# Exploring a nanobody interface with a Nocardia regulator

The target is a helix-turn-helix transcriptional regulator from Nocardia, or possibly one domain of it: MDIMETSAADPGDNRDDDKDDAERRMDEAAHRLDLCLGEAIRILRVTRRWSQDELAARVRLSKKTIGRIEKGQTSMSTPQMFRIATALGVEVGDLVQRATDLQAEGFGG

The starting binder is a nanobody (VHH): QLQLVESGGGLVQAGGSMRLSCAASRNTYLPLMGWHRQAPGKQRELVAKIFGRTPDYADSVKGRFTISRDNTKNTVYLQMNSLKVEDTAVYYCAAYDSSSGELYWGQGTQVTVSS

Modelled complex:
Amino acid sequence: MDIMETSAADPGDNRDDDKDDAERRMDEAAHRLDLCLGEAIRILRVTRRWSQDELAARVRLSKKTIGRIEKGQTSMSTPQMFRIATALGVEVGDLVQRATDLQAEGFGG
Amino acid sequence: QLQLVESGGGLVQAGGSMRLSCAASRNTYLPLMGWHRQAPGKQRELVAKIFGRTPDYADSVKGRFTISRDNTKNTVYLQMNSLKVEDTAVYYCAAYDSSSGELYWGQGTQVTVSS
Repeated sequence: MDIMETSAADPGDNRDDDKDDAERRMDEAAHRLDLCLGEAIRILRVTRRWSQDELAARVRLSKKTIGRIEKGQTSMSTPQMFRIATALGVEVGDLVQRATDLQAEGFGG
Repeated sequence: QLQLVESGGGLVQAGGSMRLSCAASRNTYLPLMGWHRQAPGKQRELVAKIFGRTPDYADSVKGRFTISRDNTKNTVYLQMNSLKVEDTAVYYCAAYDSSSGELYWGQGTQVTVSS
């Protein structure tokens, strides 16, 4: 058994419980990344003293959508992430690095 | 309420060095800490911040100032080298508290650089 398996790439193996656990852990990790991305955005917005309305206007999204993104309740598309990072004065890679730093320090866990 | 207490300010000659410290009153998660300053008659401006492990600096202090933090004490430091008279200001500590979603400020410490 490949203990490093993270997907259902082994057809014919009756190990659905192991695949379901690995898939669930992957889904949880992806959701946690969304939580950390959202918090990184909120931190950067708050330090600029912008309301959610002000960020939403700058990136042509609704306040409701900004709120959901900041809470990790929806995943950003790549264009949304680019527009948000640009409005906040950071590169997309910097935004992701800030999110992974939050994750490494226990946020979302 | 989170309280931030600055220390380390005072009088220093131009070309000298000084280290500021800021301690948070509670052991809470502070993903962003930093320093701002306000010179007489000027608006408060960012000096340096550290978000996670990533520092950012104002252009006017790059290469002279270094921000660092000690997560075990929720303490942030500002090492200021090659000080100039223009660095004279009240320096304020700031921290973002993830639990409240709010940015908190210290009461400030005076740094005076004499020529």

The site is mostly helical. Target residues A40, I43, L44, V46 and L102 offer hydrophobic surface, with charged neighbours including E39, R42, R98, D101 and E105. Numbering runs sequentially along each chain, without an antibody scheme.

All structures and outcomes here are computed predictions, not measurements. Each mutant is made from the best design so far, called the reference, and compared with it.

## R53N

Binder R53, in CDR2, forms a salt bridge with target D101. How does asparagine here affect binding strength?

Result: Predicted binding strength drops sharply.

No reliable binding mode emerges. Asparagine is shorter and uncharged, so losing the attraction to this acidic spot is a plausible cause.

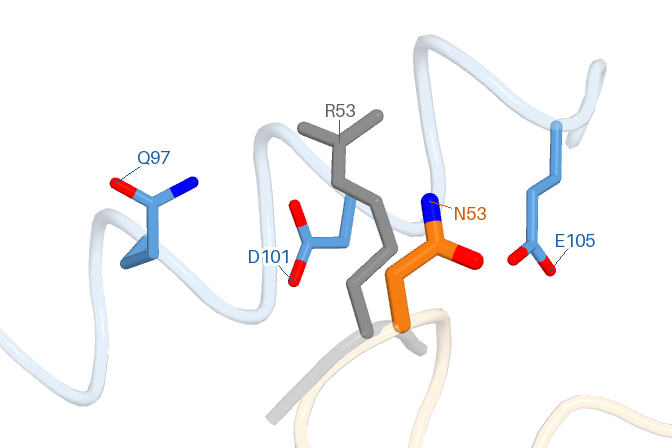
R53N near target D101 and E105, with the old side chain gray, the new one orange and target residues blue. Dashes in these pictures mark polar contacts in a single prediction; the text counts only contacts that most of the models share.

## G52F+R53N

Binder G52 grazes target D101 and E105, beside the salt bridge made by R53. Which binds more tightly, G52F+R53N or the reference?

Result: The reference, by a wide predicted margin.

The mutant cannot be placed with confidence. R53N alone already does similar damage, so the effect of phenylalanine is unknown.

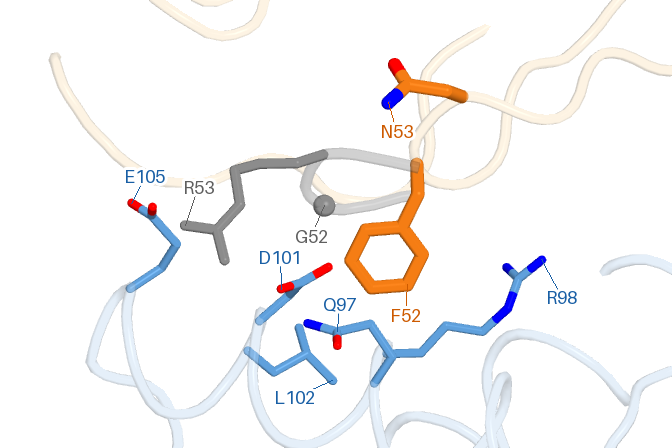
G52F+R53N near target R98, D101, L102 and E105.

## F51S

Binder F51, in CDR2, nestles against target A40, I43, L44, R98 and L102. What does serine do to the strength of the complex?

Result: It weakens the modelled complex.

The binder's placement becomes uncertain. A small polar side chain probably cannot cover the hydrophobic patch that the ring spans.

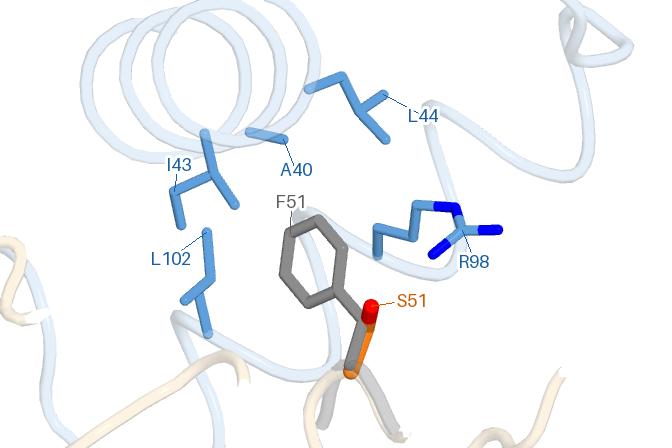
F51S laid onto the reference pose, with target A40, I43, L44, R98 and L102.

## G101R

Binder G101, in CDR3, only brushes target R42 and V46. What impact does arginine have on binding?

Result: Predicted binding strength increases, and this mutant becomes the reference.

R101 forms a salt bridge with target E39 and a hydrogen bond to the backbone of target E70. It also lies against target R42, sharing a backbone hydrogen bond with it, while binder L103 gains contact with target V46.

These gains apparently outweigh the costs. Positive charges now sit close together, binder R101 by target R42 and binder R44 by target R49. Binder R53 also loses its salt bridge, and Y29 its contact with target F107.

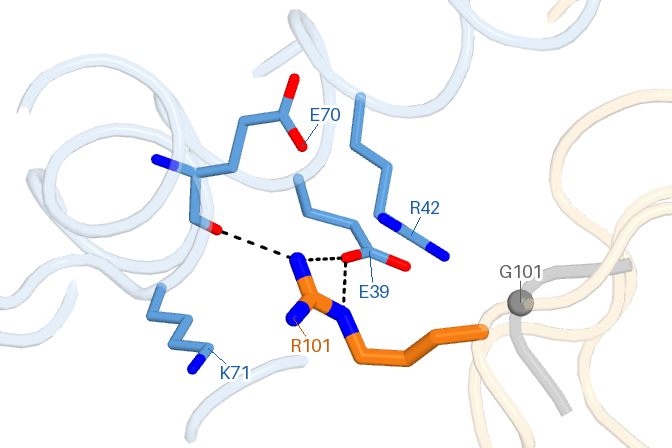
G101R with target E39, R42, E70 and K71.

## T28V

Binder T28, in CDR1, makes no lasting contact with the target. Does T28V or the reference bind more tightly?

Result: The reference is predicted to.

Valine makes no lasting contact either, so the interface does not explain the loss. The threonine hydroxyl may help shape the loop.

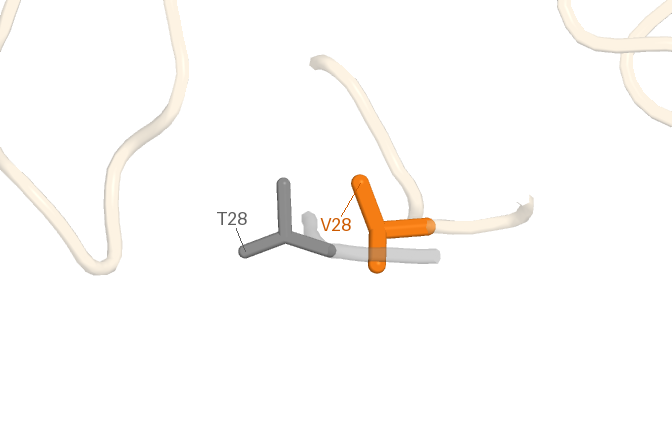
T28V, with no target residue close enough to draw.

## Y96W+L103P

In CDR3, binder Y96 hydrogen-bonds to target E39 and R42 and rests against both, as well as I43 and V46. Binder L103 also meets V46. What do tryptophan and proline, respectively, do to the complex?

Result: They greatly weaken it in the prediction.

No dependable arrangement is found. Tryptophan lacks tyrosine's hydroxyl and proline constrains the backbone, so either or both could be responsible.

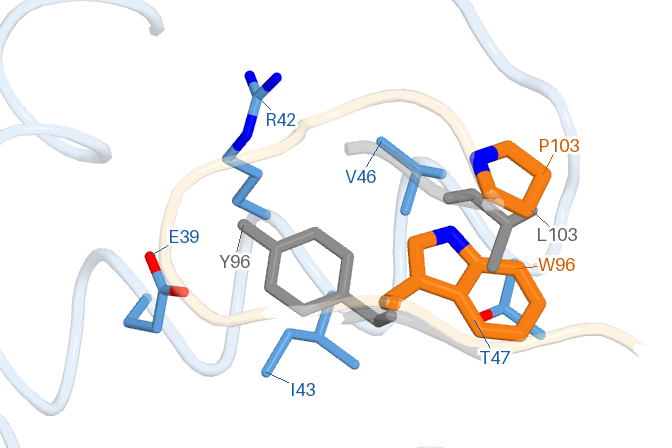
Y96W+L103P laid onto the reference pose, with target E39, R42, I43 and V46.

## Y29F

Binder Y29, in CDR1, leans on target L102 and E105. How does removing its hydroxyl affect binding?

Result: Predicted binding strength is essentially unchanged, and the reference keeps Y29.

Phenylalanine touches the same residues, suggesting that the ring is enough for this contact.

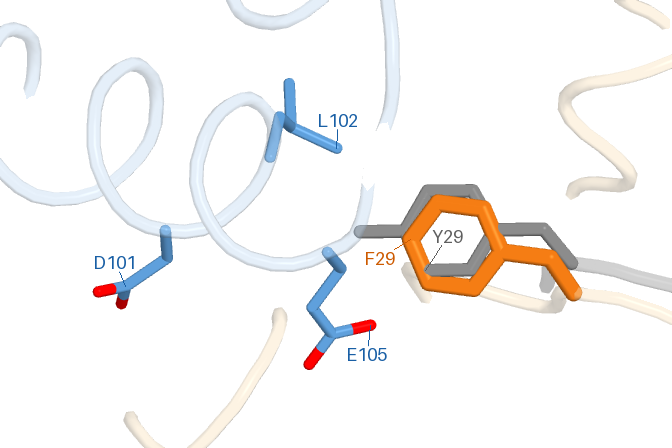
Y29F beside target D101, L102 and E105.

## R101E

Binder R101 engages target E39, R42 and the backbone of E70. Glutamate reverses its charge. Which binds more tightly, the mutant or the reference?

Result: The reference, by a large computed margin.

The mutant has no convincing bound position. In this sequence, trading a salt bridge for possible repulsion from target E39 may be too costly.

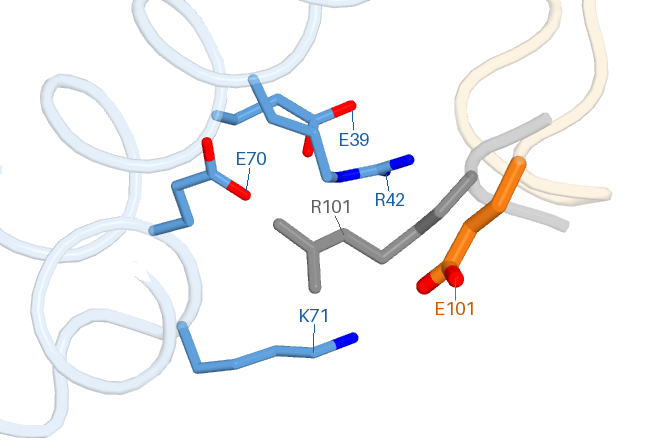
R101E with target E39, R42, E70 and K71.

## F51Y

Binder F51 still sits among target A40, I43, L44, R98 and L102. What does adding a hydroxyl to its ring do to the complex?

Result: The modelled complex is much weaker.

The new contacts cannot be assigned reliably. Burying a polar group in this largely hydrophobic patch probably costs energy, and space may be tight.

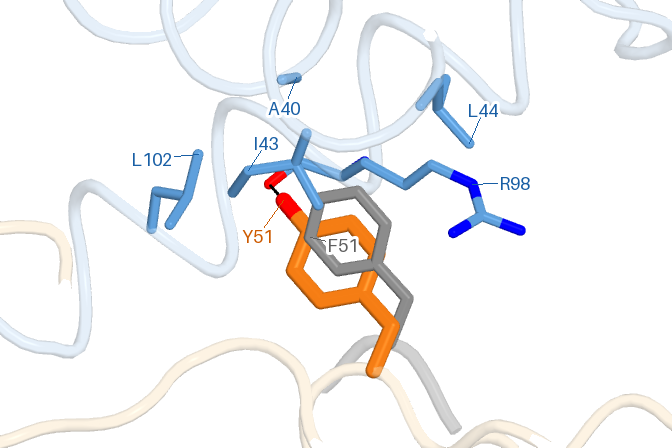
F51Y among target A40, I43, L44, R98 and L102.

## Y96R

Binder Y96 combines hydrogen bonds to target E39 and R42 with packing against I43 and V46. What impact does arginine have on binding?

Result: Predicted binding strength falls steeply.

The bound arrangement is unresolved. Arginine could in principle pair with target E39, but it lacks the ring and may be repelled by target R42.

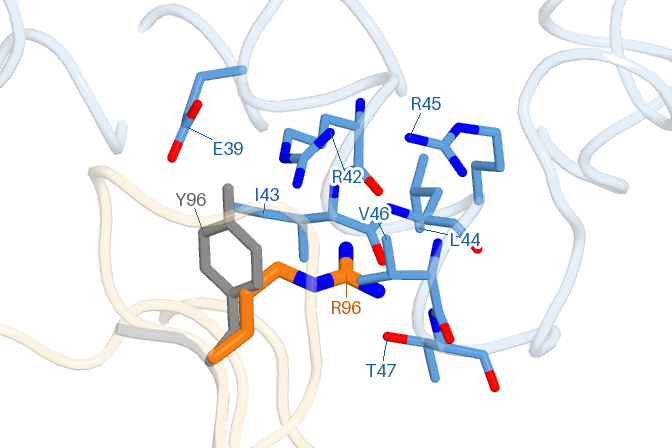
Y96R laid onto the reference pose, with target E39, R42, I43 and V46.

## G52A+D97E

In the current reference, neither binder G52 in CDR2 nor D97 in CDR3 touches the target consistently. Does G52A+D97E or the reference bind more tightly?

Result: The mutant is predicted to, and both swaps join G101R in the reference.

A52 grazes target D101 and E105, while E97 has no steady partner. Elsewhere, binder Y29 regains target F107, binder T54 hydrogen-bonds to target R98, and binder K73 forms a salt bridge with target E105. Binder L32 loses target T47. A subtle shift of the loops could explain the gain, but neither swap can be credited alone.

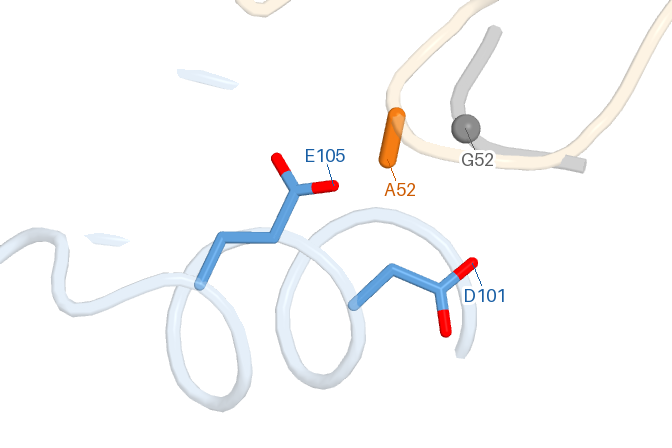
The G52A swap beside target D101 and E105.

## R53Y

Binder R53 now makes only glancing contact with target E105. What does tyrosine do to the strength of the complex?

Result: It weakens the predicted complex severely.

No trustworthy placement remains, which so faint a contact hardly explains. Both asparagine and tyrosine remove a positive charge, suggesting that attraction to target D101 and E105 matters even without a steady salt bridge.

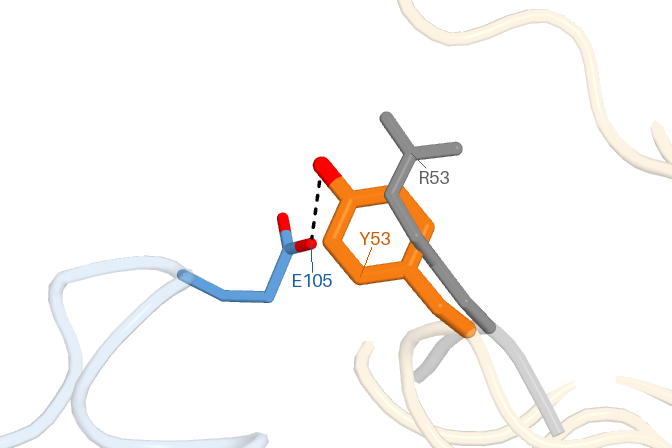
R53Y near target E105.

## A52K

Binder A52 lightly touches target D101 and E105. How does lysine affect binding strength?

Result: Computed binding strength decreases greatly.

The binder finds no clear position. Lysine's charge suits these acidic neighbours, so its length is the likelier problem: there may be room only for a small residue.

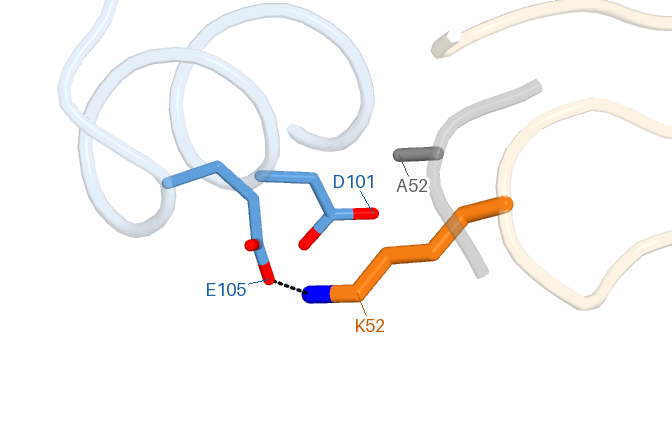
A52K beside target D101 and E105.

## R101E with G52A+D97E in place

Binder R101 retains its contacts with target E39, R42 and E70. With A52 and E97 now in the binder, which binds more tightly, R101E or the reference?

Result: Neither; they look equivalent in the prediction, and R101 stays.

E101 rests against target R42 and forms a salt bridge with it. Binder A52 and R69 gain contacts with target E105, while some packing against target L44, T47 and L102 is lost. With target E39 and R42 both in reach, either charge can apparently find a partner, though the earlier loss suggests that glutamate depends on the rest of the binder.

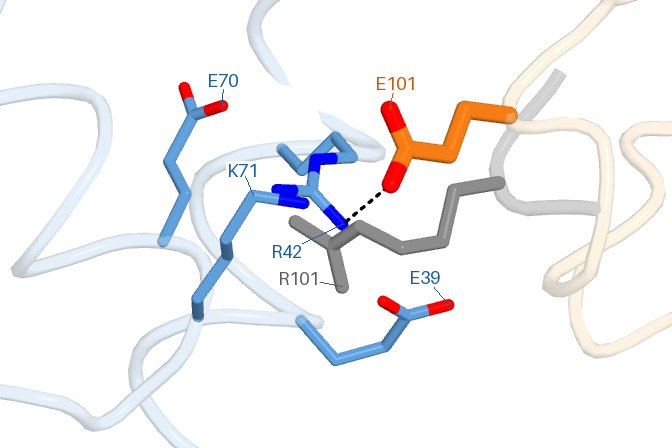
R101E near target E39, R42, E70 and K71.

## L30I

Binder L30, in CDR1, has no persistent target contact. What does its isomer, isoleucine, do to the complex?

Result: It strengthens the modelled complex and is carried into the reference.

I30 has no persistent contact either. Binder K49 loses its packing against target T47, and binder K73 its salt bridge with target E105, so contacts do not explain the gain. Branching closer to the backbone might help position the loop.

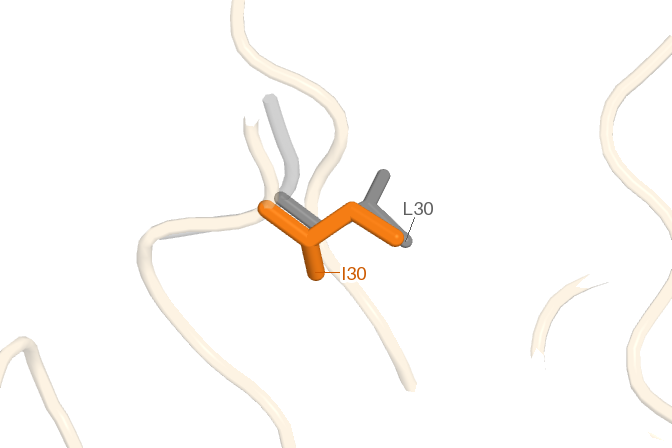
L30I, with no target residue near enough to show.

## F51E+A52K

Binder F51 covers target A40, I43, L44, R98 and L102, and binder A52 now rests on target D101. What impact does F51E+A52K have on binding?

Result: Predicted binding strength drops a long way.

The complex has no reliable geometry. A52K was already damaging alone, and a charge on the hydrophobic patch probably hurts too, but their shares cannot be separated.

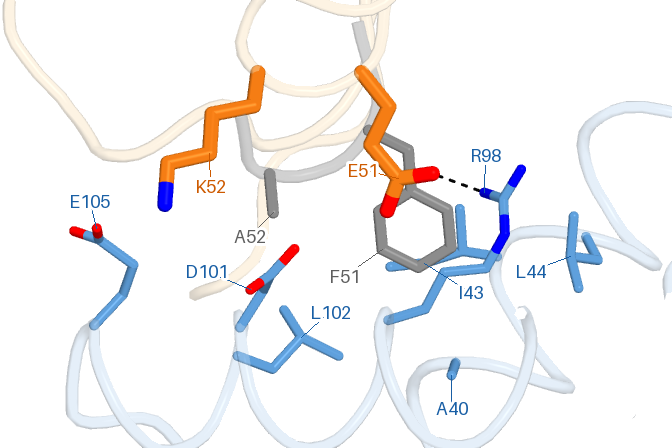
F51E+A52K with target A40, I43, L44, R98, D101, L102 and E105.

## F51Y with L30I+G52A+D97E in place

Binder F51 occupies that same patch around target I43 and L102. In this updated binder, does F51Y or the reference hold the target more tightly?

Result: The reference is predicted to, though by less than before.

Y51 keeps target I43, R98 and L102 and hydrogen-bonds to the R98 backbone, but gives up A40 and L44. Among other shifts, binder R101 loses its salt bridge with target E39, and binder K49 approaches the like-charged target R98. The new hydrogen bond seems too little to repay a poorer hydrophobic fit.

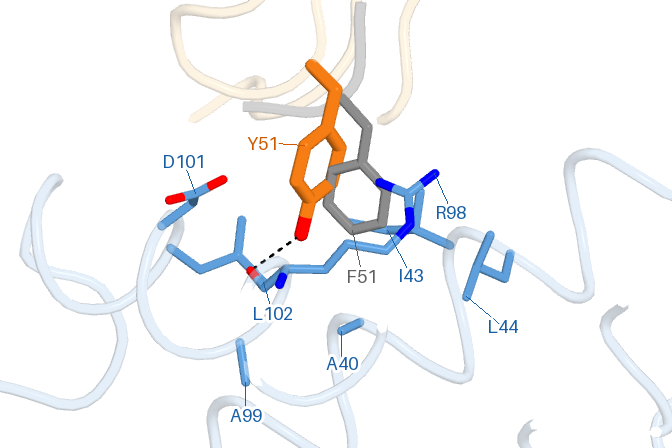
F51Y with target A40, I43, L44, R98 and L102.

## K49S

Binder K49, in CDR2, just skims target L44 and T47. What does serine do to the strength of the complex?

Result: Nothing notable is predicted, so K49 stays.

S49 makes no steady contact. Binder H36 gains a hydrogen bond to the backbone of target T47, while binder T54 loses packing against target R98. The lysine appears to contribute little.

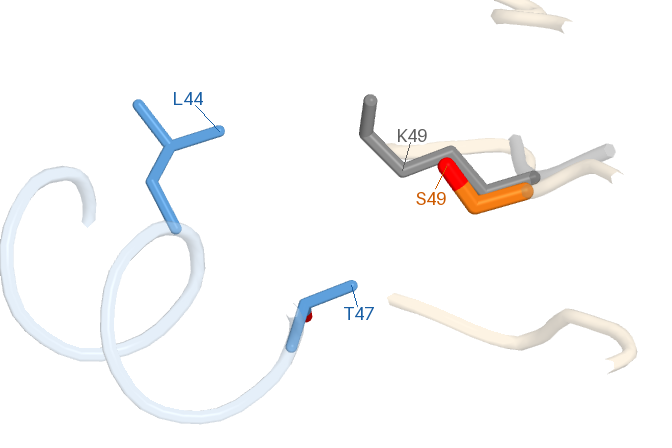
K49S near target L44 and T47.

## The final design: L30I+G52A+D97E+G101R

The best design overall is predicted to bind far better than the start, with a confidently modelled interface: QLQLVESGGGLVQAGGSMRLSCAASRNTYIPLMGWHRQAPGKQRELVAKIFARTPDYADSVKGRFTISRDNTKNTVYLQMNSLKVEDTAVYYCAAYESSSRELYWGQGTQVTVSS

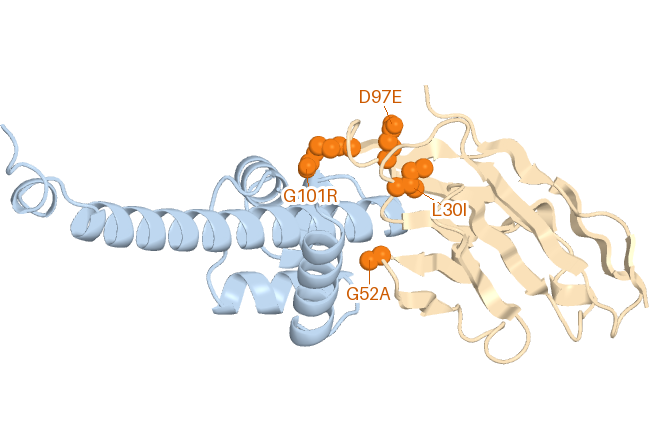
The whole final complex, with the target pale blue, the binder pale orange and side chains that differ from the start as orange spheres.

## What this target wants from a binder

The predictions favor two aromatic anchors: binder F51 on the hydrophobic patch of target A40, I43, L44 and L102, and binder Y96 across target I43 and V46, hydrogen-bonded to E39 and R42. Binder P31, L32 and L103 extend the packing, as does position 29, where tyrosine and phenylalanine serve about equally.

Around this core, they favor binder R53, which forms salt bridges with target D101 and E105 in the final model, and a small residue at binder position 52. Arginine at binder position 101 reaches target E39 and E70 and improves on glycine, while glutamate matches it only with G52A+D97E present. That pair and L30I are also favored, perhaps through loop shape.

The binder swaps to avoid, according to these models, are polar groups at 51, bulk at 52, loss of arginine at 53 and replacement of Y96. T28 is worth keeping too, since even a residue without steady target contact can change predicted binding.